Reading a nanobody interface with thioredoxin

The starting design is a nanobody that rests all three CDR loops and part of its framework against its target, thioredoxin from Nonlabens.

Target sequence: MSKFGELINTEKPVLLSFFTEWNEESQSMQDILKNVAATLGDQAKVIKINVDKNVELSNALRIKTLPTFILYKSGEMMWRQSGIQDGNALVTLLQQYS

Starting design: QVQLVESGGGLVQAGGSLRLSCAASGFTHPINTVRWYRQAPGKEREWVAAITIGGGSTYYADSVKGRFTISRDNAKNTVYLQMNSLKPEDTAVYYCNVNVQISPFEDEDYWGQGTQVTVSA

The predicted pose of the binder on its target:
């Protein structure tokens, strides 16, 4: 958890996106998340977490549906939502916490 | 009481079209997304399409792209799945799924009972 704690313990917002390589619904978000990251640049971090490679973390966060998105700022969870998201909505959300 | 009612299923010949409806009522929390899944006998349930309620963005599984269109009628709280160029392999029970935001940190999924789509050769 110290590695995860370092990841989310920043002043800029961090958006985590939980996925698997075999879940087509979560895979549909890949290009959109690239665009969100590009639009925000240094204002936010967008990080994809492969659930199959991060089982303990995913269980601790109770990831049940894919995709799942969690926004952290300064180590605190600020927002969480399961399912597919609008790219523009994610940009707006991350800008609110920038 | 929360209700999800799918309709529009039936028997159709290959190459034909059907339009499924998912009518949602009784929800007291904002709806985030509406999704369609399908399950054929002996197979796992698979995702078909999704629409976000806020932004109206649409997403499709590769197997249905170009043939199926998901859309919504905001006035009726209804989401549609227009299915064109139907193939026998589209035969399945189609389920509507609605995701709602309970709080900033919690969402829930609701499922309909399903509607049968049968595509004959």
């Amino acid at each position: 958890m110290s590695k995860f704690g370092e990841l989310i313990n920043t002043e800029k917002p961090v958006l985590l996106s939980f996925f698997t390589e075999w879940n087509e619904e979560s895979q549909s978000m890949q290009d959109i998340l690239k665009n969100v990251a590009a639009t925000l640049g240094d204002q936010a971090k967008v990080i994809k977490i492969n659930v199959d490679k991060n089982v303990e973390l995913s269980n601790a966060l109770r990831i049940k549906t894919l995709p799942t998105f969690i926004l952290y700022k300064s180590g605190e969870m600020m927002w969480r939502q399961s399912g597919i998201q609008d790219g523009n909505a994610l940009v707006t959300l991350l800008q609110q916490y920038s | 009481q929360v209700q999800l009612v799918e309709s529009g299923g039936g028997l159709v010949q290959a190459g034909g079209s059907l339009r499924l409806s998912c009518a949602a009522s009784g929800f007291t929390h904002p709806i985030n997304t509406v999704r369609w899944y399908r399950q054929a006998p002996g197979k796992e349930r698979e995702w078909v399409a999704a629409i976000t309620i806020g932004g109206g963005s649409t997403y499709y599984a590769d197997s249905v792209k170009g043939r199926f269109t998901i859309s919504r009628d905001n006035a009726k709280n209804t989401v549609y799945l227009q299915m064109n160029s139907l193939k026998p392999e589209d035969t399945a029970v189609y389920y509507c799924n609605v995701n709602v935001q309970i709080s900033p940190f919690e969402d829930e999924d609701y499922w309909g009972q399903g509607t049968q789509v049968t595509v004959s050769a």

Every structure and every effect on binding here comes from a predictive model, not from measurement. Residues are numbered sequentially along each chain, without an antibody numbering scheme.

The binder's CDR2 covers the target loop from I84 to D86, where binder T52, G55 and S57 all hydrogen-bond to target D86. In CDR1, N32 meets target Q81 and R35 forms a salt bridge with target E25, while framework W47 lies on the helix carrying that glutamate. CDR3 follows the target strand from M77 to S82. This design is the first reference, and any design that improves on the reference replaces it.

What does T33S do in CDR1? The modelled interaction gets stronger, and this design becomes the reference. Threonine only grazes target I84, whereas serine packs against it, and binder A50 replaces W47 in contact with the same isoleucine. Losing a methyl group may let the loop settle closer.

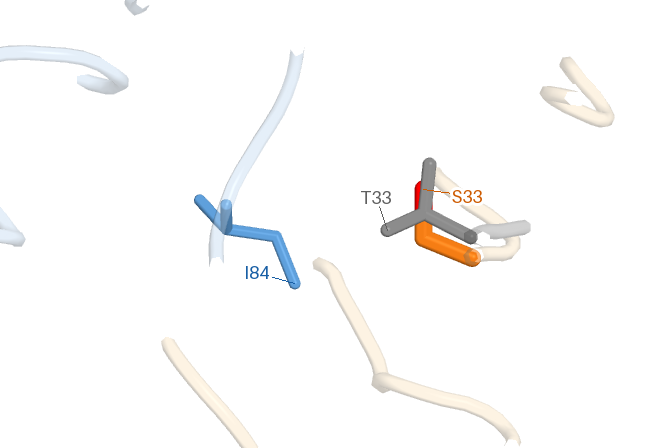
T33S beside target I84, with the old side chain gray, the new one orange and the target blue. These views use one predicted model apiece and draw its polar contacts as dashes; the text follows the consensus of the predictions, so the two can differ.

How does G55N fare in CDR2? It is far inferior by the score. Glycine's backbone hydrogen-bonds to target D86, but the asparagine design has no reliable pose to compare. Glycine allows backbone angles that other residues find costly, and this turn may depend on them.

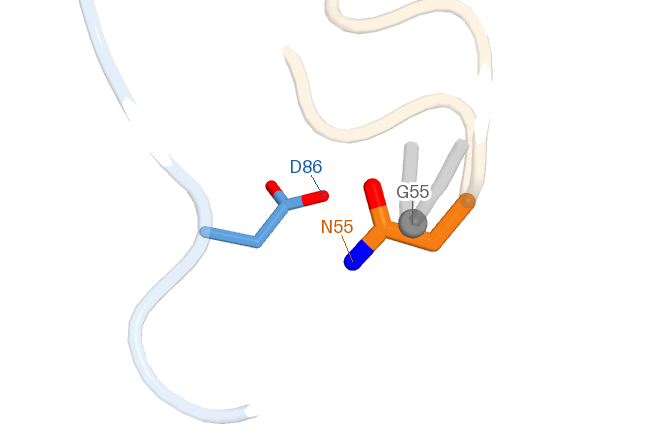
G55N with target D86.

What happens with S33D in CDR1? The mutation is computed to be strongly unfavorable, and the binder's placement becomes uncertain. Serine lies against the hydrophobic target I84, probably a poor setting for a charged group that prefers water.

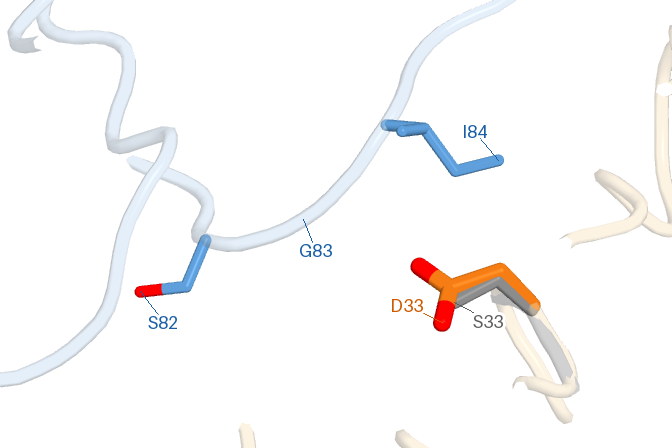
S33D laid onto the reference pose, near target S82, G83 and I84.

What comes of A50L in CDR2? The modelled interaction gets weaker. Leucine touches target I84 as alanine does, but binder T52 loses its packing against target I84 and Q85, and binder G55 loses its bond to target D86. Although other contacts form, the extra bulk seems to unsettle CDR2.

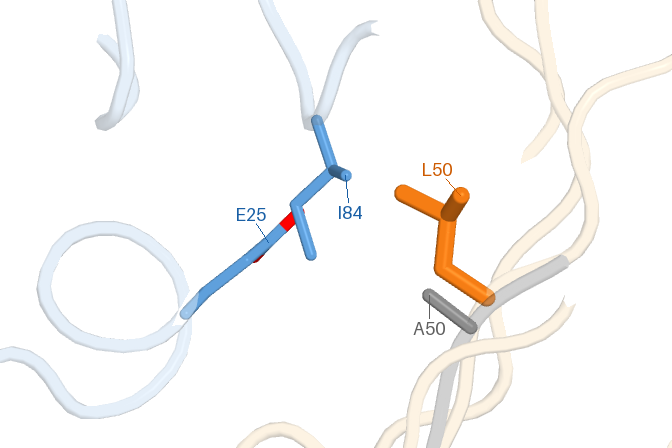
A50L with target E25 and I84.

How does G55R compare with the reference? By the score it is far inferior. Arginine lies against target D86 and N88, but the backbone hydrogen bond to D86 disappears, and binder A50 and T52 both lose contact with target I84. The new packing apparently cannot replace the close fit that glycine allows.

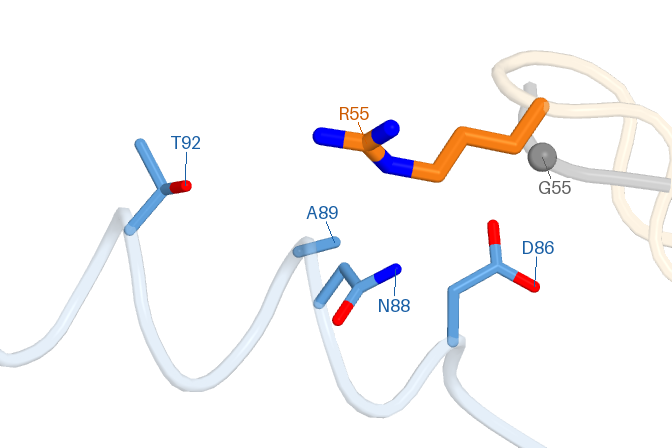
G55R with target D86, N88, A89 and T92.

And G55L, at the same position? The modelled interaction gets much weaker, and no dependable pose shows what becomes of the bond to target D86. Polar, charged and hydrophobic replacements all fare badly, which suggests that glycine's small size or flexibility is what matters.

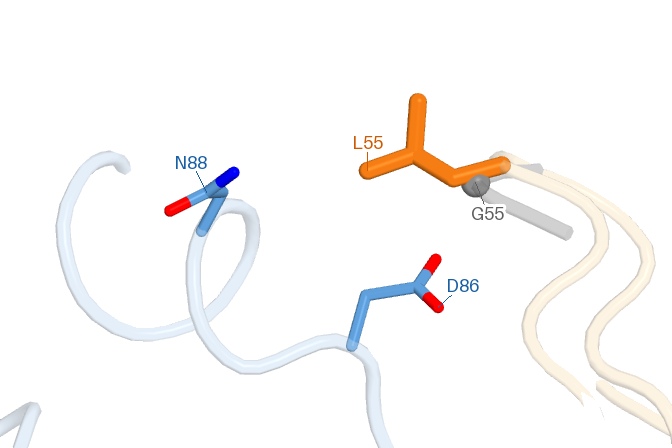
G55L with target D86 and N88.

What does Q101E do in CDR3? It is computed to be highly unfavorable. In the reference, glutamine packs against target Q81 and hydrogen-bonds to it. Glutamate has nearly the same shape, but is charged and lacks the amide's hydrogen-bond donor. Either difference could matter, and the pose is too uncertain to say.

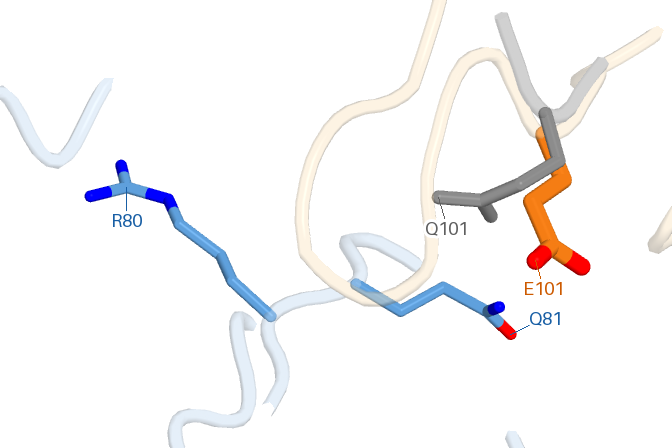
Q101E laid onto the reference pose, near target R80 and Q81.

What about P104I, further along CDR3? The modelled interaction gets much stronger, and the mutation joins T33S in the reference. Proline only brushes target W79 and R80, while isoleucine packs against target M77 and R80 and makes a backbone hydrogen bond to R80. Its branched hydrocarbon plausibly suits methionine and the nonpolar stem of arginine. The gain comes even though binder Y37 and Q101 lose their bonds to target E25 and Q81, respectively.

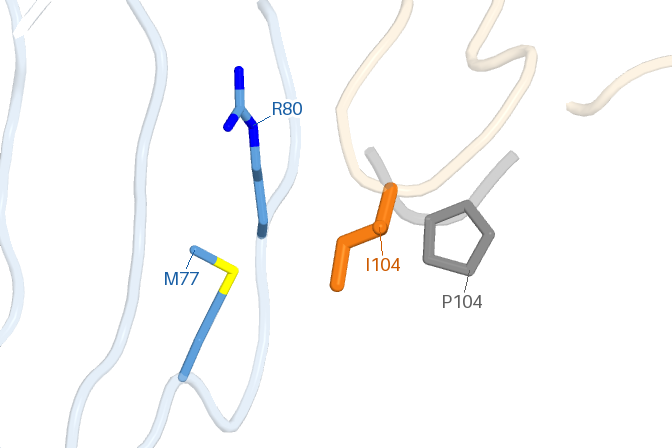
P104I with target M77 and R80, the old binder laid onto the new pose.

How does I102L fare in the same loop? It is about level by the score, so the reference stays. Neither side chain keeps a lasting contact with the target, which probably explains why the swap matters so little.

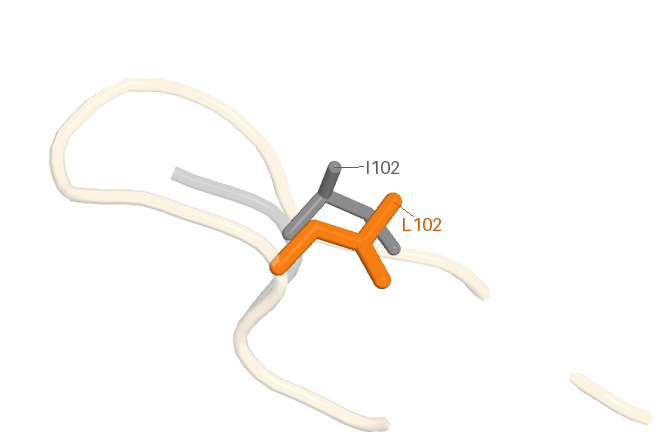
I102L, with no target residue close enough to be drawn.

What follows from N32L in CDR1? The design is computed to be much less favorable. Asparagine hydrogen-bonds to target Q81 and packs against target S82, whereas leucine, whose side chain cannot hydrogen-bond, hardly reaches Q81. Binder S33 also loses contact with target I84. Bonds gained elsewhere do not compensate, suggesting that this site needs a polar group.

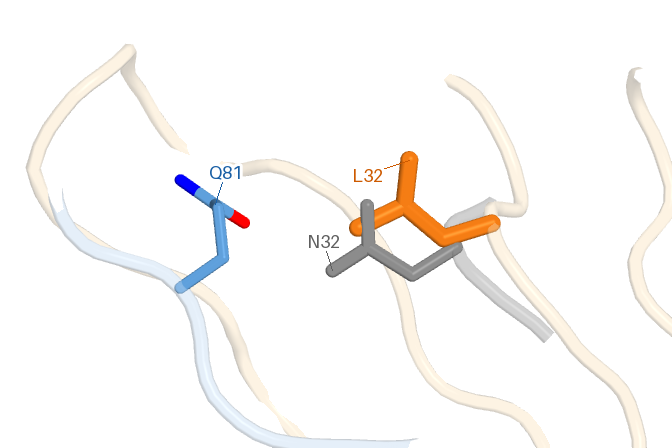
N32L with target Q81, the old binder laid onto the new pose.

What is the effect of N99R in CDR3? The modelled interaction stays about the same, and the mutation is not kept. A hydrogen bond to target T65 gives way to one with the backbone of target L66. Nearby contacts rearrange, and gains and losses appear to cancel.

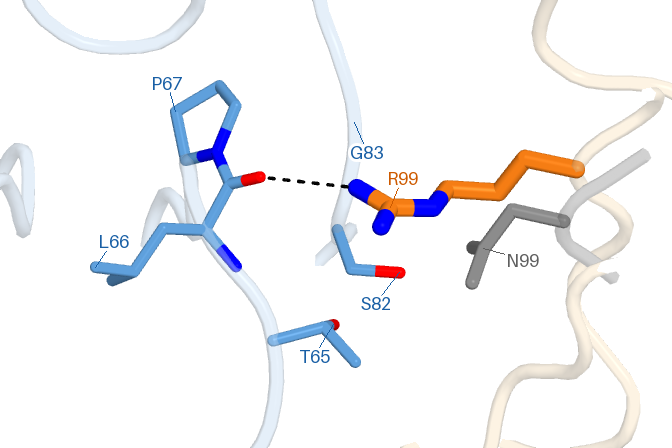
N99R with target T65, L66, P67, S82 and G83.

Where does T52L in CDR2 leave the design? It is far inferior by the score. Threonine packs along target I84, Q85 and D86 and hydrogen-bonds to D86. Leucine loses both that bond and the I84 contact, and the binder shifts. A compact side chain with a hydroxyl seems to suit this partly hydrophobic, partly acidic loop.

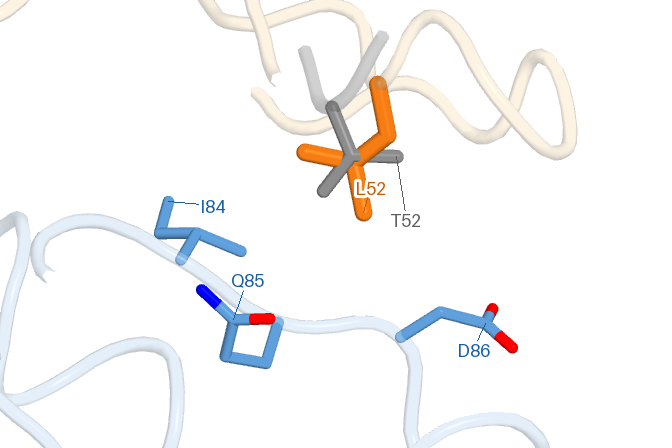
T52L with target I84, Q85 and D86.

What does Q101E do now that the reference carries P104I? Again the modelled interaction gets much weaker, with no trustworthy pose. Here glutamine hydrogen-bonds to the backbone of target S82. The same result in both settings points to a need for the neutral amide.

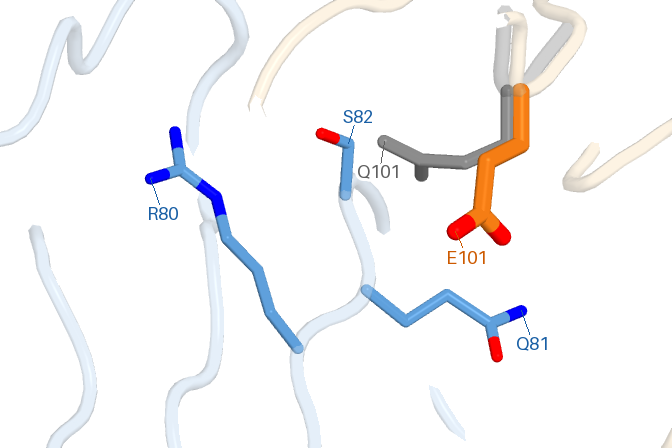
Q101E laid onto the reference pose, near target R80, Q81 and S82.

How does D107E in CDR3 compare? It is computed to be roughly neutral, leaving the reference unchanged. Aspartate hydrogen-bonds to target T65 and S82 and makes a backbone bond to target K64. The longer glutamate keeps the T65 bond and packs against K64 but leaves S82. New bonds from binder N32 to the target backbone may offset that loss.

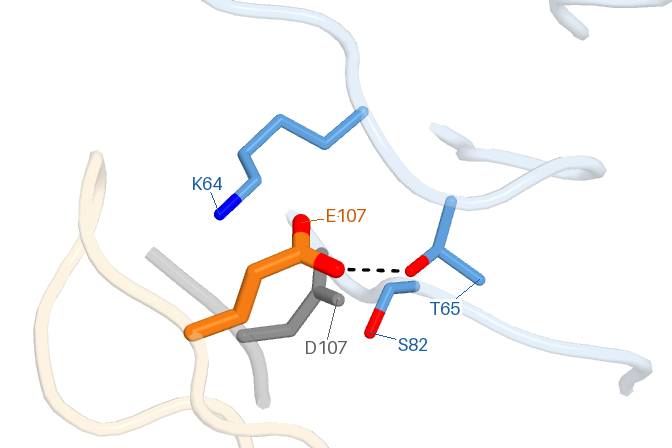
D107E with target K64, T65 and S82.

What happens with D109Y, near the end of CDR3? The modelled interaction gets much weaker. Aspartate scarcely meets target T65, while tyrosine packs against it and hydrogen-bonds to it. Binder N32 loses its packing on target S82, but the contacts do not explain so large a drop.

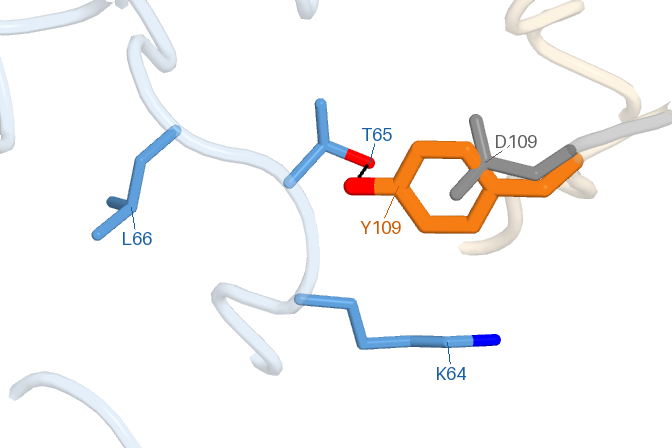
D109Y with target K64, T65 and L66.

What does T52D bring to CDR2? It is computed to be strongly unfavorable, and the binder cannot be placed with confidence. Threonine hydrogen-bonds to target D86, so aspartate would probably set two negative charges side by side. Like leucine, it also lacks the hydroxyl.

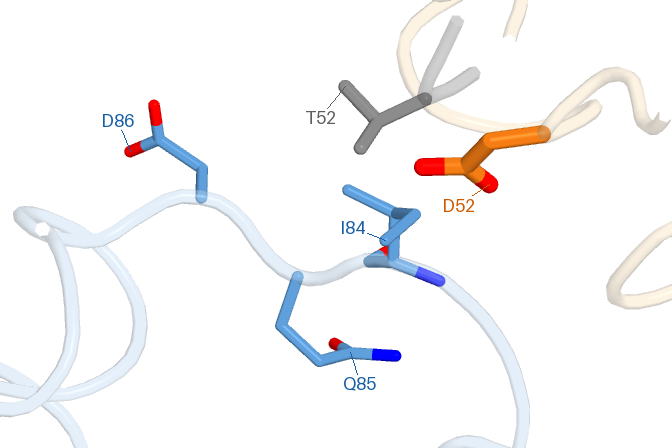
T52D with target I84, Q85 and D86.

How does N99L fare in CDR3? It is superior by the score and becomes the reference. Leucine trades asparagine's hydrogen bond to target T65 for packing against target T65 and S82. Meanwhile binder N32 gives up its bond to target Q81 and bonds to the backbone of target S82 and I84. Since arginine also drops the T65 bond at no clear cost, that bond looks dispensable, and snug nonpolar packing may be worth more.

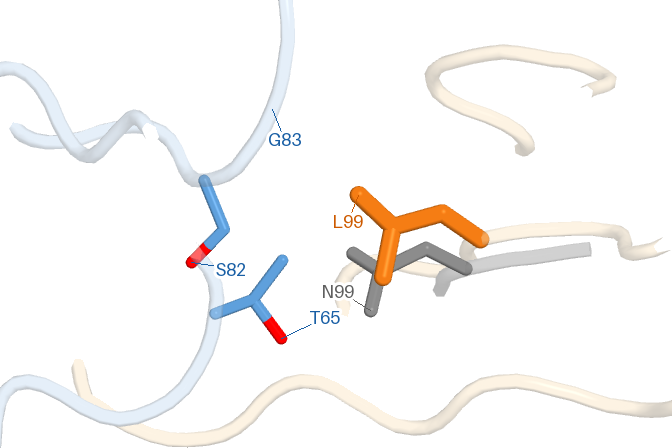
N99L with target T65, S82 and G83.

The best design overall is T33S/N99L/P104I. It is far superior to the start by the score, and its interface is predicted with confidence.

Final design: QVQLVESGGGLVQAGGSLRLSCAASGFTHPINSVRWYRQAPGKEREWVAAITIGGGSTYYADSVKGRFTISRDNAKNTVYLQMNSLKPEDTAVYYCNVLVQISIFEDEDYWGQGTQVTVSA

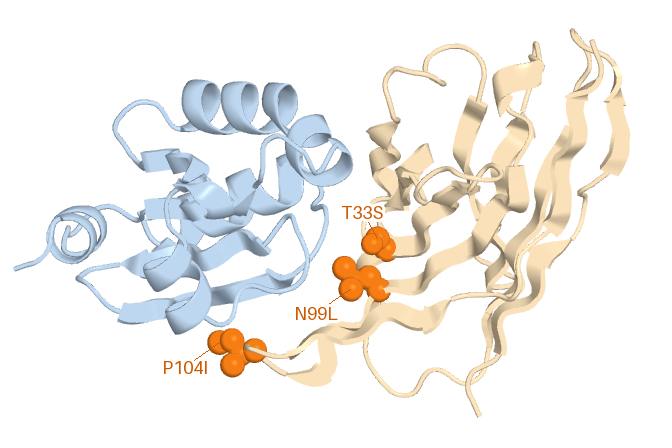
The final complex, with the target pale blue, the binder pale orange and the side chains of T33S/N99L/P104I as orange spheres.

The predictions favor a binder that fits closely around target I84 to D86 using small residues: serine at binder position 33, alanine at 50, threonine at 52 and glycine at 55. Along target Q81 to I84, they favor neutral amides at binder positions 32 and 101. Hydrophobic side chains help at particular sites, with binder I104 against target M77 and R80, and binder L99 against target T65 and S82. Binder position 107 accepts either acidic residue, and 102 takes isoleucine or leucine. The salt bridge from binder R35 and the aromatic packing of binder W47, Y59 and F105 also support the modelled interface, though no mutation tests them.

The predictions disfavor added bulk at binder positions 50, 52 and 55, negative charge at 33, 52 and 101, leucine in place of the hydrogen-bonding side chains at 32 and 52, and tyrosine at 109.